Shaping an antibody interface against a bacterial pterin dehydratase

The antibody Fv in this study covers a surface of strands, loops and helix on a putative bacterial pterin-4-alpha-carbinolamine dehydratase. The patch combines positively charged side chains, exposed backbone and nonpolar residues. All structures and outcomes here are computed, and the verdicts describe predicted interface quality, untested by experiment.

Target sequence: MSKTLSDTDLTTALADLTGWAQDGRAIHRSFKFADFPAAWGFMTRVALMAEKADHHPDWSNSYNRVEVALTSHDAGGVTERDIALAKKINAALES

Starting antibody: VH: EVQLVQSGAEVKKPGSSVKVSCKASGGIFRDYTISWVRQAPGQGLEWMGVIVLINGRTDYAQKFQGRVTITADESTSTAYMELSSLRSEDTAVYYCARDPYVNTDDPVTYWGQGTLVTVSS VL: NFMLTQPHSVSESPGKTVTISCTRSSGIIGLFLVQWYQQRPGSAPTTVIYRGSERPSGVPDRFSGSIDSSSNSASLTISGLKTEDEADYYCQSDGIIPNAWVFGGGTKLTVL

Predicted starting complex, target first:
């Protein structure tokens, strides 16, 4: 079972996660894309990453905007699994 | 008709502050963002920060963090940018620009006419 | 953070075609909004292309925008050049923060 990160470890992890911030018991990032196809393509890539990791975001989409929240519901907060998925999500914007 | 009208030119001394206004008309004010962009003489455009009008969230370029404050007043459809601790290198034309935040019928970015701020002793 | 790189200047004769490039240093350019602005001397910028390829009302159809994913760049193309097109042109796209803007360095277009 993954355990929630300490406040210190979460602060350290977020320092390397461009665009992500703590939002209660989650980490969150807002994304703005060129249009709906770009947003949907991004979400499709993230969905495949999430399924492979067996770890899924809480998220929403409105036209070209995507809101992504990551938390580990079974641990009641942010774990290393959330940090790992956030890193993969950020890497998808580069490639 | 979309129109962004800024306050007039200002001459300031080093160490003082300036507050520039930007009255936006056309459309529903809260559906947009207002960005502030400056241009020093002979230089390019430099983004300073933004306010999301529906919720008041602001984001600032790191260079201006701690010196810039962006606010808005929905009742007058006016955004403001205040820059403190002015130096001679802050001499520039300051622009406001409006961009959609929600899905709108008019996605074009509109610019104010610019406000010259001169910082000299 | 990322940069948008434009040529410093371009020149071409009236009636000809010019293309101004805007290369994004990181992040897939086609995923983000790309804007093009025209700034005549002494004037505020005005939008000539939004969303990479769309023209605002009143902008002549000789202005066009495109995205090239292989070079990670956007282009502004102006055909049938007129002397009134002489201006500075800036590309702009989004930064890491959703509403943060990054500008290219600007391109001075001279019509000879």
């Amino acid at each position: 079972m993954s355990k929630t990160l300490s406040d210190t470890d979460l602060t350290t992890a977020l320092a390397d996660l461009t665009g992500w911030a703590q939002d209660g018991r989650a980490i969150h990032r807002s994304f703005k894309f060129a249009d709906f196809p770009a947003a949907w393509g991004f979400m499709t890539r993230v969905a495949l990453m999430a399924e492979k990791a067996d770890h899924h975001p809480d998220w929403s989409n409105s036209y070209n905007r995507v809101e992504v929240a990551l938390t580990s519901h079974d641990a009641g907060g942010v774990t290393e699994r959330d940090i790992a998925l956030a890193k993969k999500i950020n890497a998808a914007l580069e490639s | 008709e979309v129109q962004l009208v800024q306050s007039g030119a200002e001459v300031k001394k080093p160490g003082s502050s300036v507050k520039v206004s930007c009255k936006a008309s056309g459309g529903i004010f809260r559906d947009y963002t207002i960005s502030w962009v400056r241009q020093a003489p002979g230089q390019g455009l430099e983004w300073m920060g933004v306010i999301v009008l529906i919720n008041g969230r602001t984001d600032y370029a790191q260079k201006f963090q701690g010196r810039v404050t962006i606010t808005a007043d929905e009742s007058t459809s006016t955004a403001y940018m205040e820059l403190s601790s002015l130096r001679s290198e802050d001499t520039a034309v300051y622009y406001c620009a409006r961009d959609p935040y929600v899905n709108t019928d008019d996605p074009v970015t509109y610019w104010g006419q610019g406000t010259l701020v001169t910082v000299s002793s | 953070n990322f940069m948008l790189t434009q040529p410093h200047s371009v020149s071409e004769s009236p009636g000809k075609t010019v293309t101004i490039s805007c290369t994004r240093s990181s992040g897939i350019i086609g995923l983000f909004l790309v804007q093009w602005y025209q700034q005549r001397p002494g004037s505020a910028p005005t939008t000539v292309i939004y969303r990479g390829s769309e023209r605002p009302s009143g902008v002549p159809d000789r202005f066009s925008g495109s995205i090239d994913s292989s070079s990670n760049s956007a282009s502004l193309t102006i055909s049938g050049l007129k002397t009134e097109d002489e201006a500075d042109y800036y590309c702009q796209s989004d930064g890491i923060i959703p509403n943060a803007w990054v500008f290219g360095g600007g391109t001075k277009l001279t019509v000879l």

Numbering is sequential along each chain. At the start, the light-chain CDR-L1 loop lies against target F33 and A34 and the helix end around L93. Light-chain CDR-L3 reaches the target strand carrying S30 and K32, while heavy-chain CDR-H3 meets target K32, Y63 and R65. Each round edits the working design, the best so far, and is compared with it.

Round 1, light-chain S26R + F32I, is predicted to be damaging. The original serine only grazes target E94, and the phenylalanine brushes target K32, A34 and L93. The variant cannot be placed reliably, and these faint contacts neither explain the loss nor single out either edit.

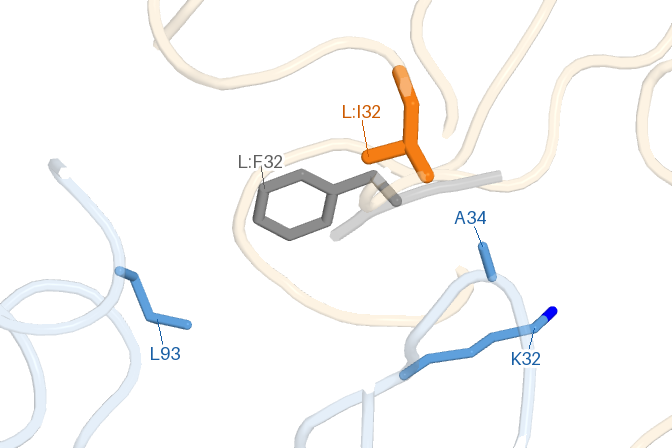
Light-chain F32I near target K32, A34 and L93, with the old side chain gray, the new one orange and target residues blue. Each close-up shows one of several predicted models, with close polar atoms joined by dashes; a bond that most other predictions lack is treated as absent in the text.

In round 2, light-chain L33W is predicted to be strongly damaging. The leucine rests against target K32 and A34, where a strand turns into a loop. There is no dependable model of the variant, but the large indole ring may not fit there.

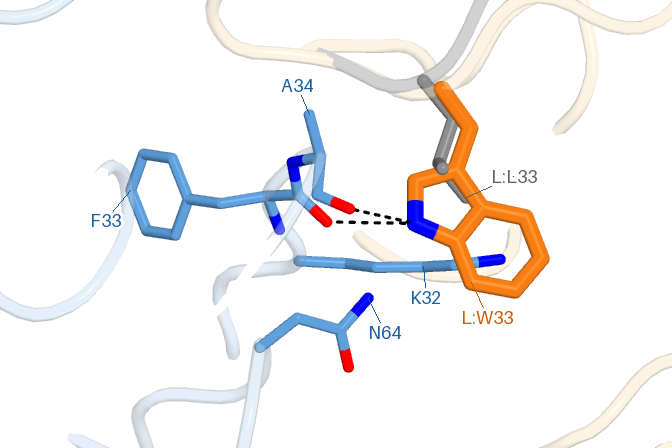
Light-chain L33W beside target K32, F33, A34 and N64.

Round 3 makes heavy-chain D99K, which is predicted to be severely damaging. The aspartate forms a salt bridge with target K32. The new binding geometry is uncertain, but replacing an attraction with two facing positive charges is a likely cause.

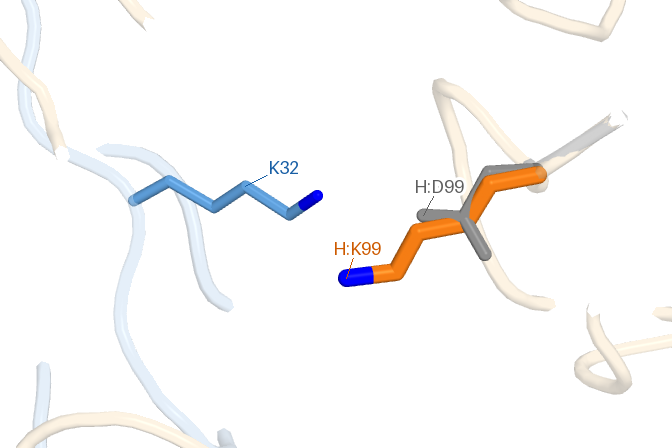
Heavy-chain D99K, laid onto the earlier design's pose, with target K32.

Light-chain L33I, in round 4, is predicted to be highly advantageous and enters the working design. Leucine touches both target K32 and A34, whereas isoleucine keeps only A34. Meanwhile, light-chain N99 gains a hydrogen bond to target K32, and light-chain I96 leaves target T18. Moving the side chain's branch closer to the backbone may give the lysine room to meet a polar partner.

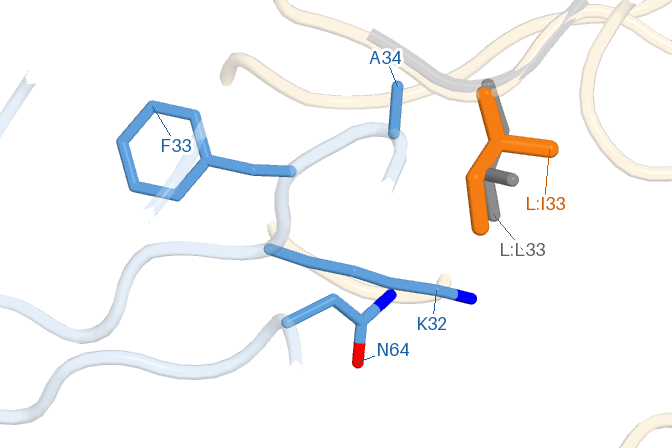
Light-chain L33I beside target K32, F33, A34 and N64.

Round 5 combines light-chain L31Y + I97R and is predicted to be strongly damaging. Tyrosine preserves the leucine's backbone hydrogen bond with target A34 and its packing against L93, and adds a hydrogen bond to target R45. The arginine finds no stable partner where isoleucine skimmed target G19. Light-chain I96 regains target T18, but light-chain I28 stops packing against target L93. The ring may disturb the seating of CDR-L1, although the two edits cannot be separated.

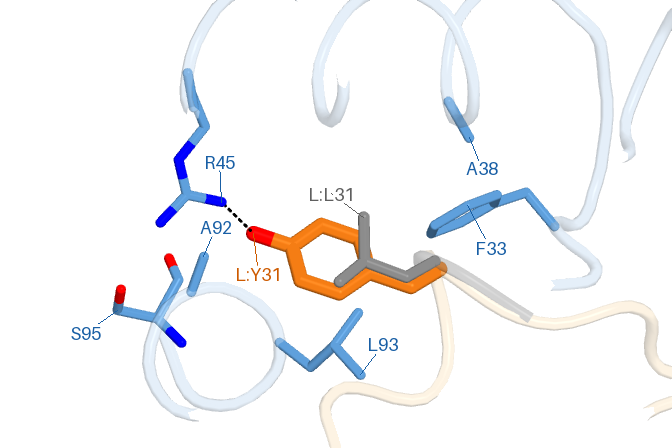
Light-chain L31Y among target F33, A38, R45 and L93.

For round 6, light-chain L31I is predicted to be very damaging. Leucine leans on target L93 while its backbone bonds with target A34, and the variant yields no trustworthy arrangement. The swap that suits light-chain position 33 thus does not transfer, perhaps because branching next to the backbone fits poorly here.

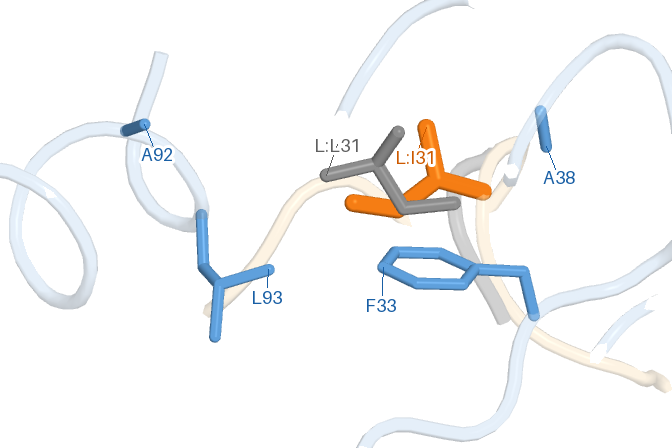
Light-chain L31I among target F33, A38, A92 and L93.

Round 7 tries light-chain L31P, predicted to be severely damaging. Its contacts cannot be assigned with confidence. Proline is shorter than leucine and constrains the backbone, so it may fall short of target L93 or reshape the loop.

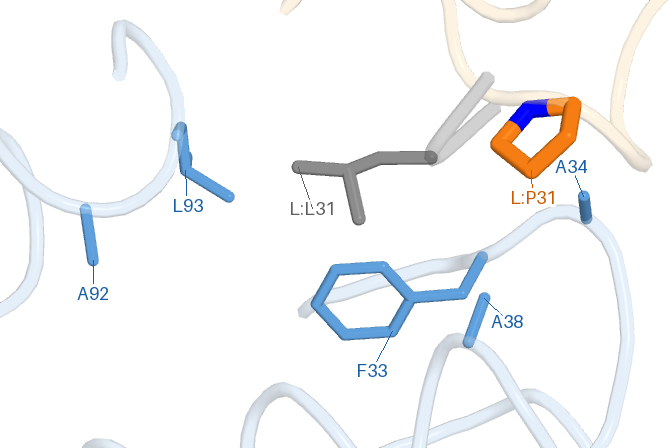
Light-chain L31P, laid onto the earlier design's pose, near target F33, A34 and L93.

In round 8, light-chain I28P + L31W is predicted to be strongly damaging. Tryptophan retains the leucine's contacts with target A34 and L93 and also reaches R45. The isoleucine lay along target L93, E94 and S95, with a backbone hydrogen bond to L93, but proline, which has no amide hydrogen to donate, keeps only S95. Light-chain G27 loses its bond to target E94, and light-chain P98 and N99 let go of target K32. This broad loosening plausibly explains the result, without isolating either edit.

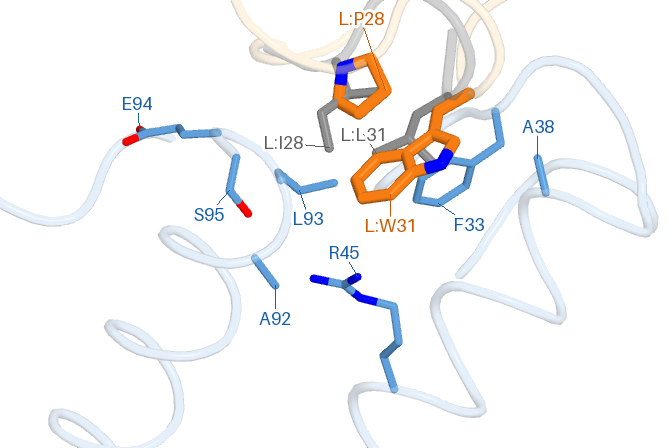
Light-chain I28P + L31W with target R45, L93, E94 and S95.

Light-chain I33D, the edit of round 9, is predicted to be heavily damaging. Isoleucine supplies a nonpolar contact with target A34. No reliable pose emerges for aspartate, but burying its charge against alanine would probably be costly, even with target K32 nearby.

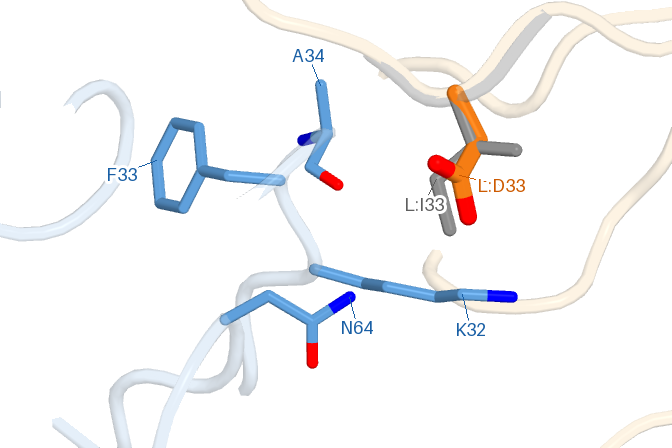
Light-chain I33D beside target K32, F33, A34 and N64.

Round 10 introduces light-chain P98M and is predicted to be very damaging. Proline sits across the target strand at S30, F31 and K32. The variant's placement is unresolved, though a long, flexible methionine may sacrifice both that close fit and the shape of CDR-L3.

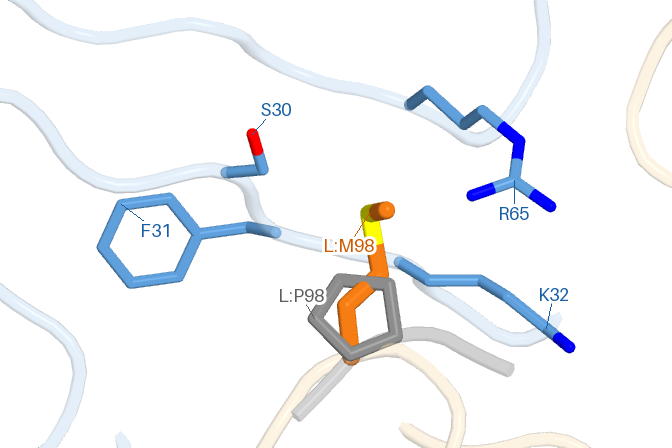
Light-chain P98M with target S30, F31, K32 and R65.

Round 11, heavy-chain N103P + light-chain I96Q, is predicted to be advantageous, and both edits are carried forward. The asparagine had no lasting contact in the working design, whereas proline lies against target Y63, a common pairing of proline with an aromatic ring. Glutamine keeps the isoleucine's backbone hydrogen bond to target R29 and adds packing against T18. Either edit, or both, could supply the gain.

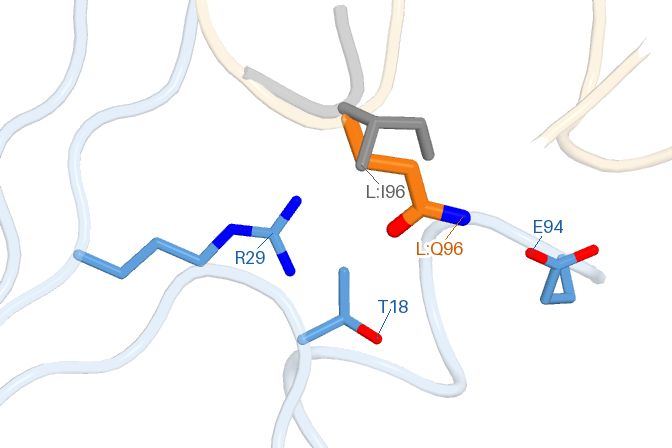
Light-chain I96Q with target T18, R29 and E94.

In round 12, light-chain L31M is predicted to be damaging. Methionine holds the backbone bond with target A34 and the contact with F33, but trades target L93 for F42. Light-chain I28 also loses its packing against target L93. Being nonpolar is apparently not enough, and where the side chain points seems to matter.

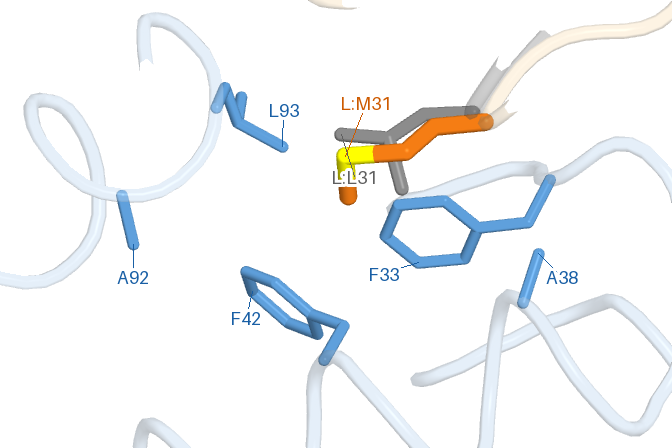
Light-chain L31M among target F33, F42 and L93.

Round 13 makes light-chain N99D, which is predicted to be advantageous and joins the working design. The asparagine's hydrogen bonds to target K32 and R65 become salt bridges, with almost no change in side-chain size. Heavy-chain R57 now sits near the like charge of target R65, but the added attraction appears to outweigh that repulsion.

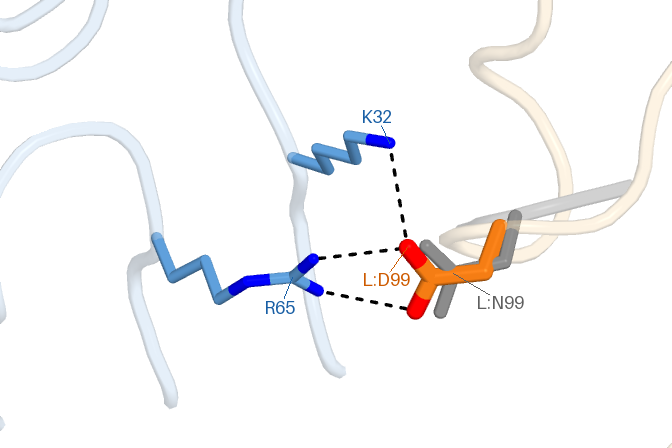
Light-chain N99D with target K32 and R65.

Light-chain L31T + F32D, in round 14, is predicted to be strongly damaging. Threonine keeps the backbone bond with target A34 but no longer reaches L93. Aspartate still brushes target K32 and A34, without the phenylalanine's faint touch on L93. Light-chain I28 loses both its hydrogen bond and its packing with target L93, suggesting that these smaller, polar residues together loosen the loop from the helix.

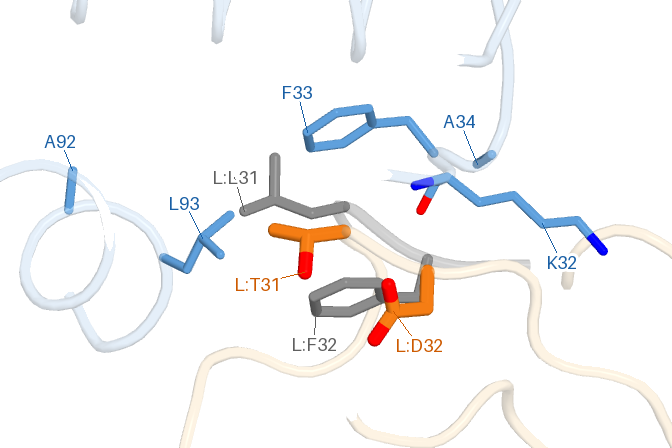
Light-chain L31T + F32D near target K32, F33, A34 and L93.

Round 15 applies light-chain L31P to the updated working design, where it is predicted to be damaging. This time the model shows proline keeping the backbone bond with target A34 while resting on F33 instead of L93. Light-chain F32 settles against target F33 and L93, which seemingly does not make up for the missing leucine.

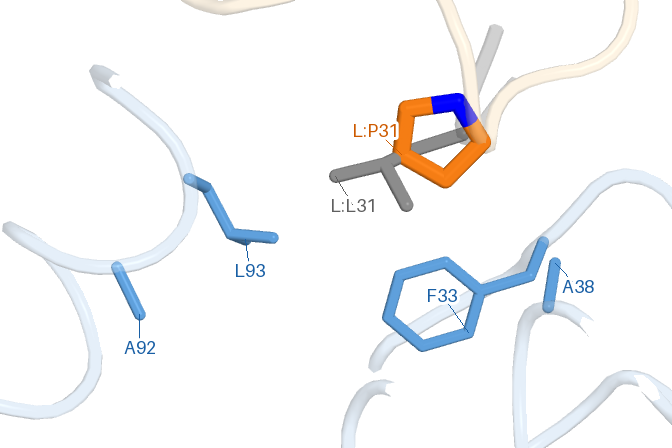
Light-chain L31P among target F33, A38, A92 and L93.

In round 16, light-chain Q96S + P98A is predicted to be damaging. Serine maintains the backbone bond to target R29 but gives up T18. Alanine touches only target S30, where proline also covered F31 and K32. Reduced packing is the likely cost, though each edit's share is unknown.

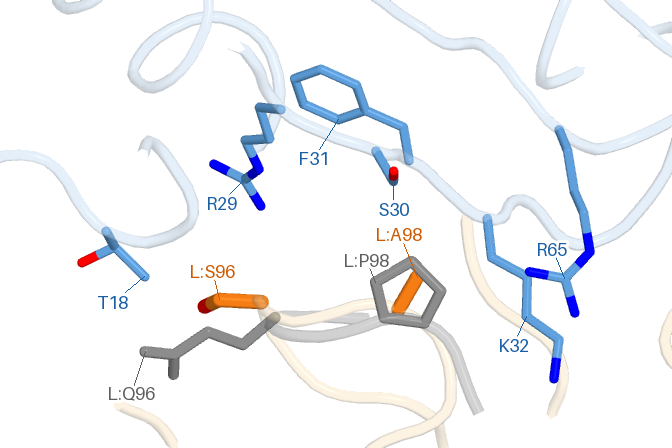
Light-chain Q96S + P98A with target T18, R29, S30, F31 and K32.

The best design overall carries heavy-chain N103P and light-chain L33I + I96Q + N99D. Its interface is confidently modelled and predicted to be far better than the starting one.

Final antibody: VH: EVQLVQSGAEVKKPGSSVKVSCKASGGIFRDYTISWVRQAPGQGLEWMGVIVLINGRTDYAQKFQGRVTITADESTSTAYMELSSLRSEDTAVYYCARDPYVPTDDPVTYWGQGTLVTVSS VL: NFMLTQPHSVSESPGKTVTISCTRSSGIIGLFIVQWYQQRPGSAPTTVIYRGSERPSGVPDRFSGSIDSSSNSASLTISGLKTEDEADYYCQSDGQIPDAWVFGGGTKLTVL

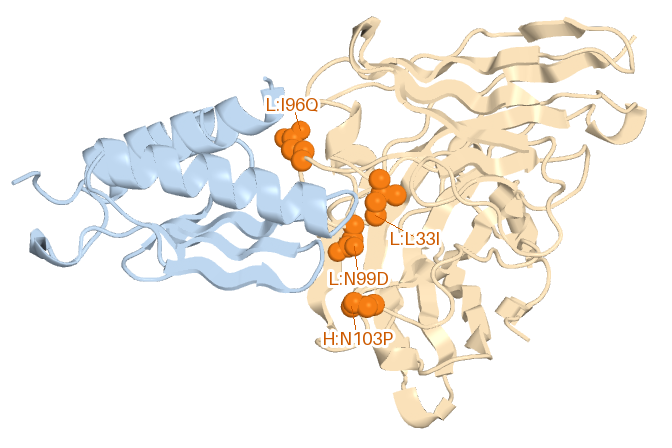
The whole final complex, with the target pale blue, the antibody pale orange and side chains that differ from the start as orange spheres.

Against this target, the predictions favor acidic side chains around target K32. Heavy-chain D99 and light-chain D94 and D99 all form salt bridges with it, and the last also pairs with target R65, which heavy-chain Y101 engages too. Beside this charged cluster, they favor a compact, nonpolar isoleucine at light-chain 33 against target A34, and proline at light-chain 98 along the strand. Heavy-chain P103 and light-chain Q96, supported only as a pair, add packing on the target's loops.

At the helix end, the predictions favor keeping light-chain I28 and L31 against target L93, with their backbone hydrogen bonds intact, since no variant replacing that leucine matches it. They argue against a positive charge at heavy-chain 99, a bulky ring or an acid at light-chain 33, a long flexible side chain at light-chain 98, and new CDR-L1 contacts gained at the expense of the hold on target L93.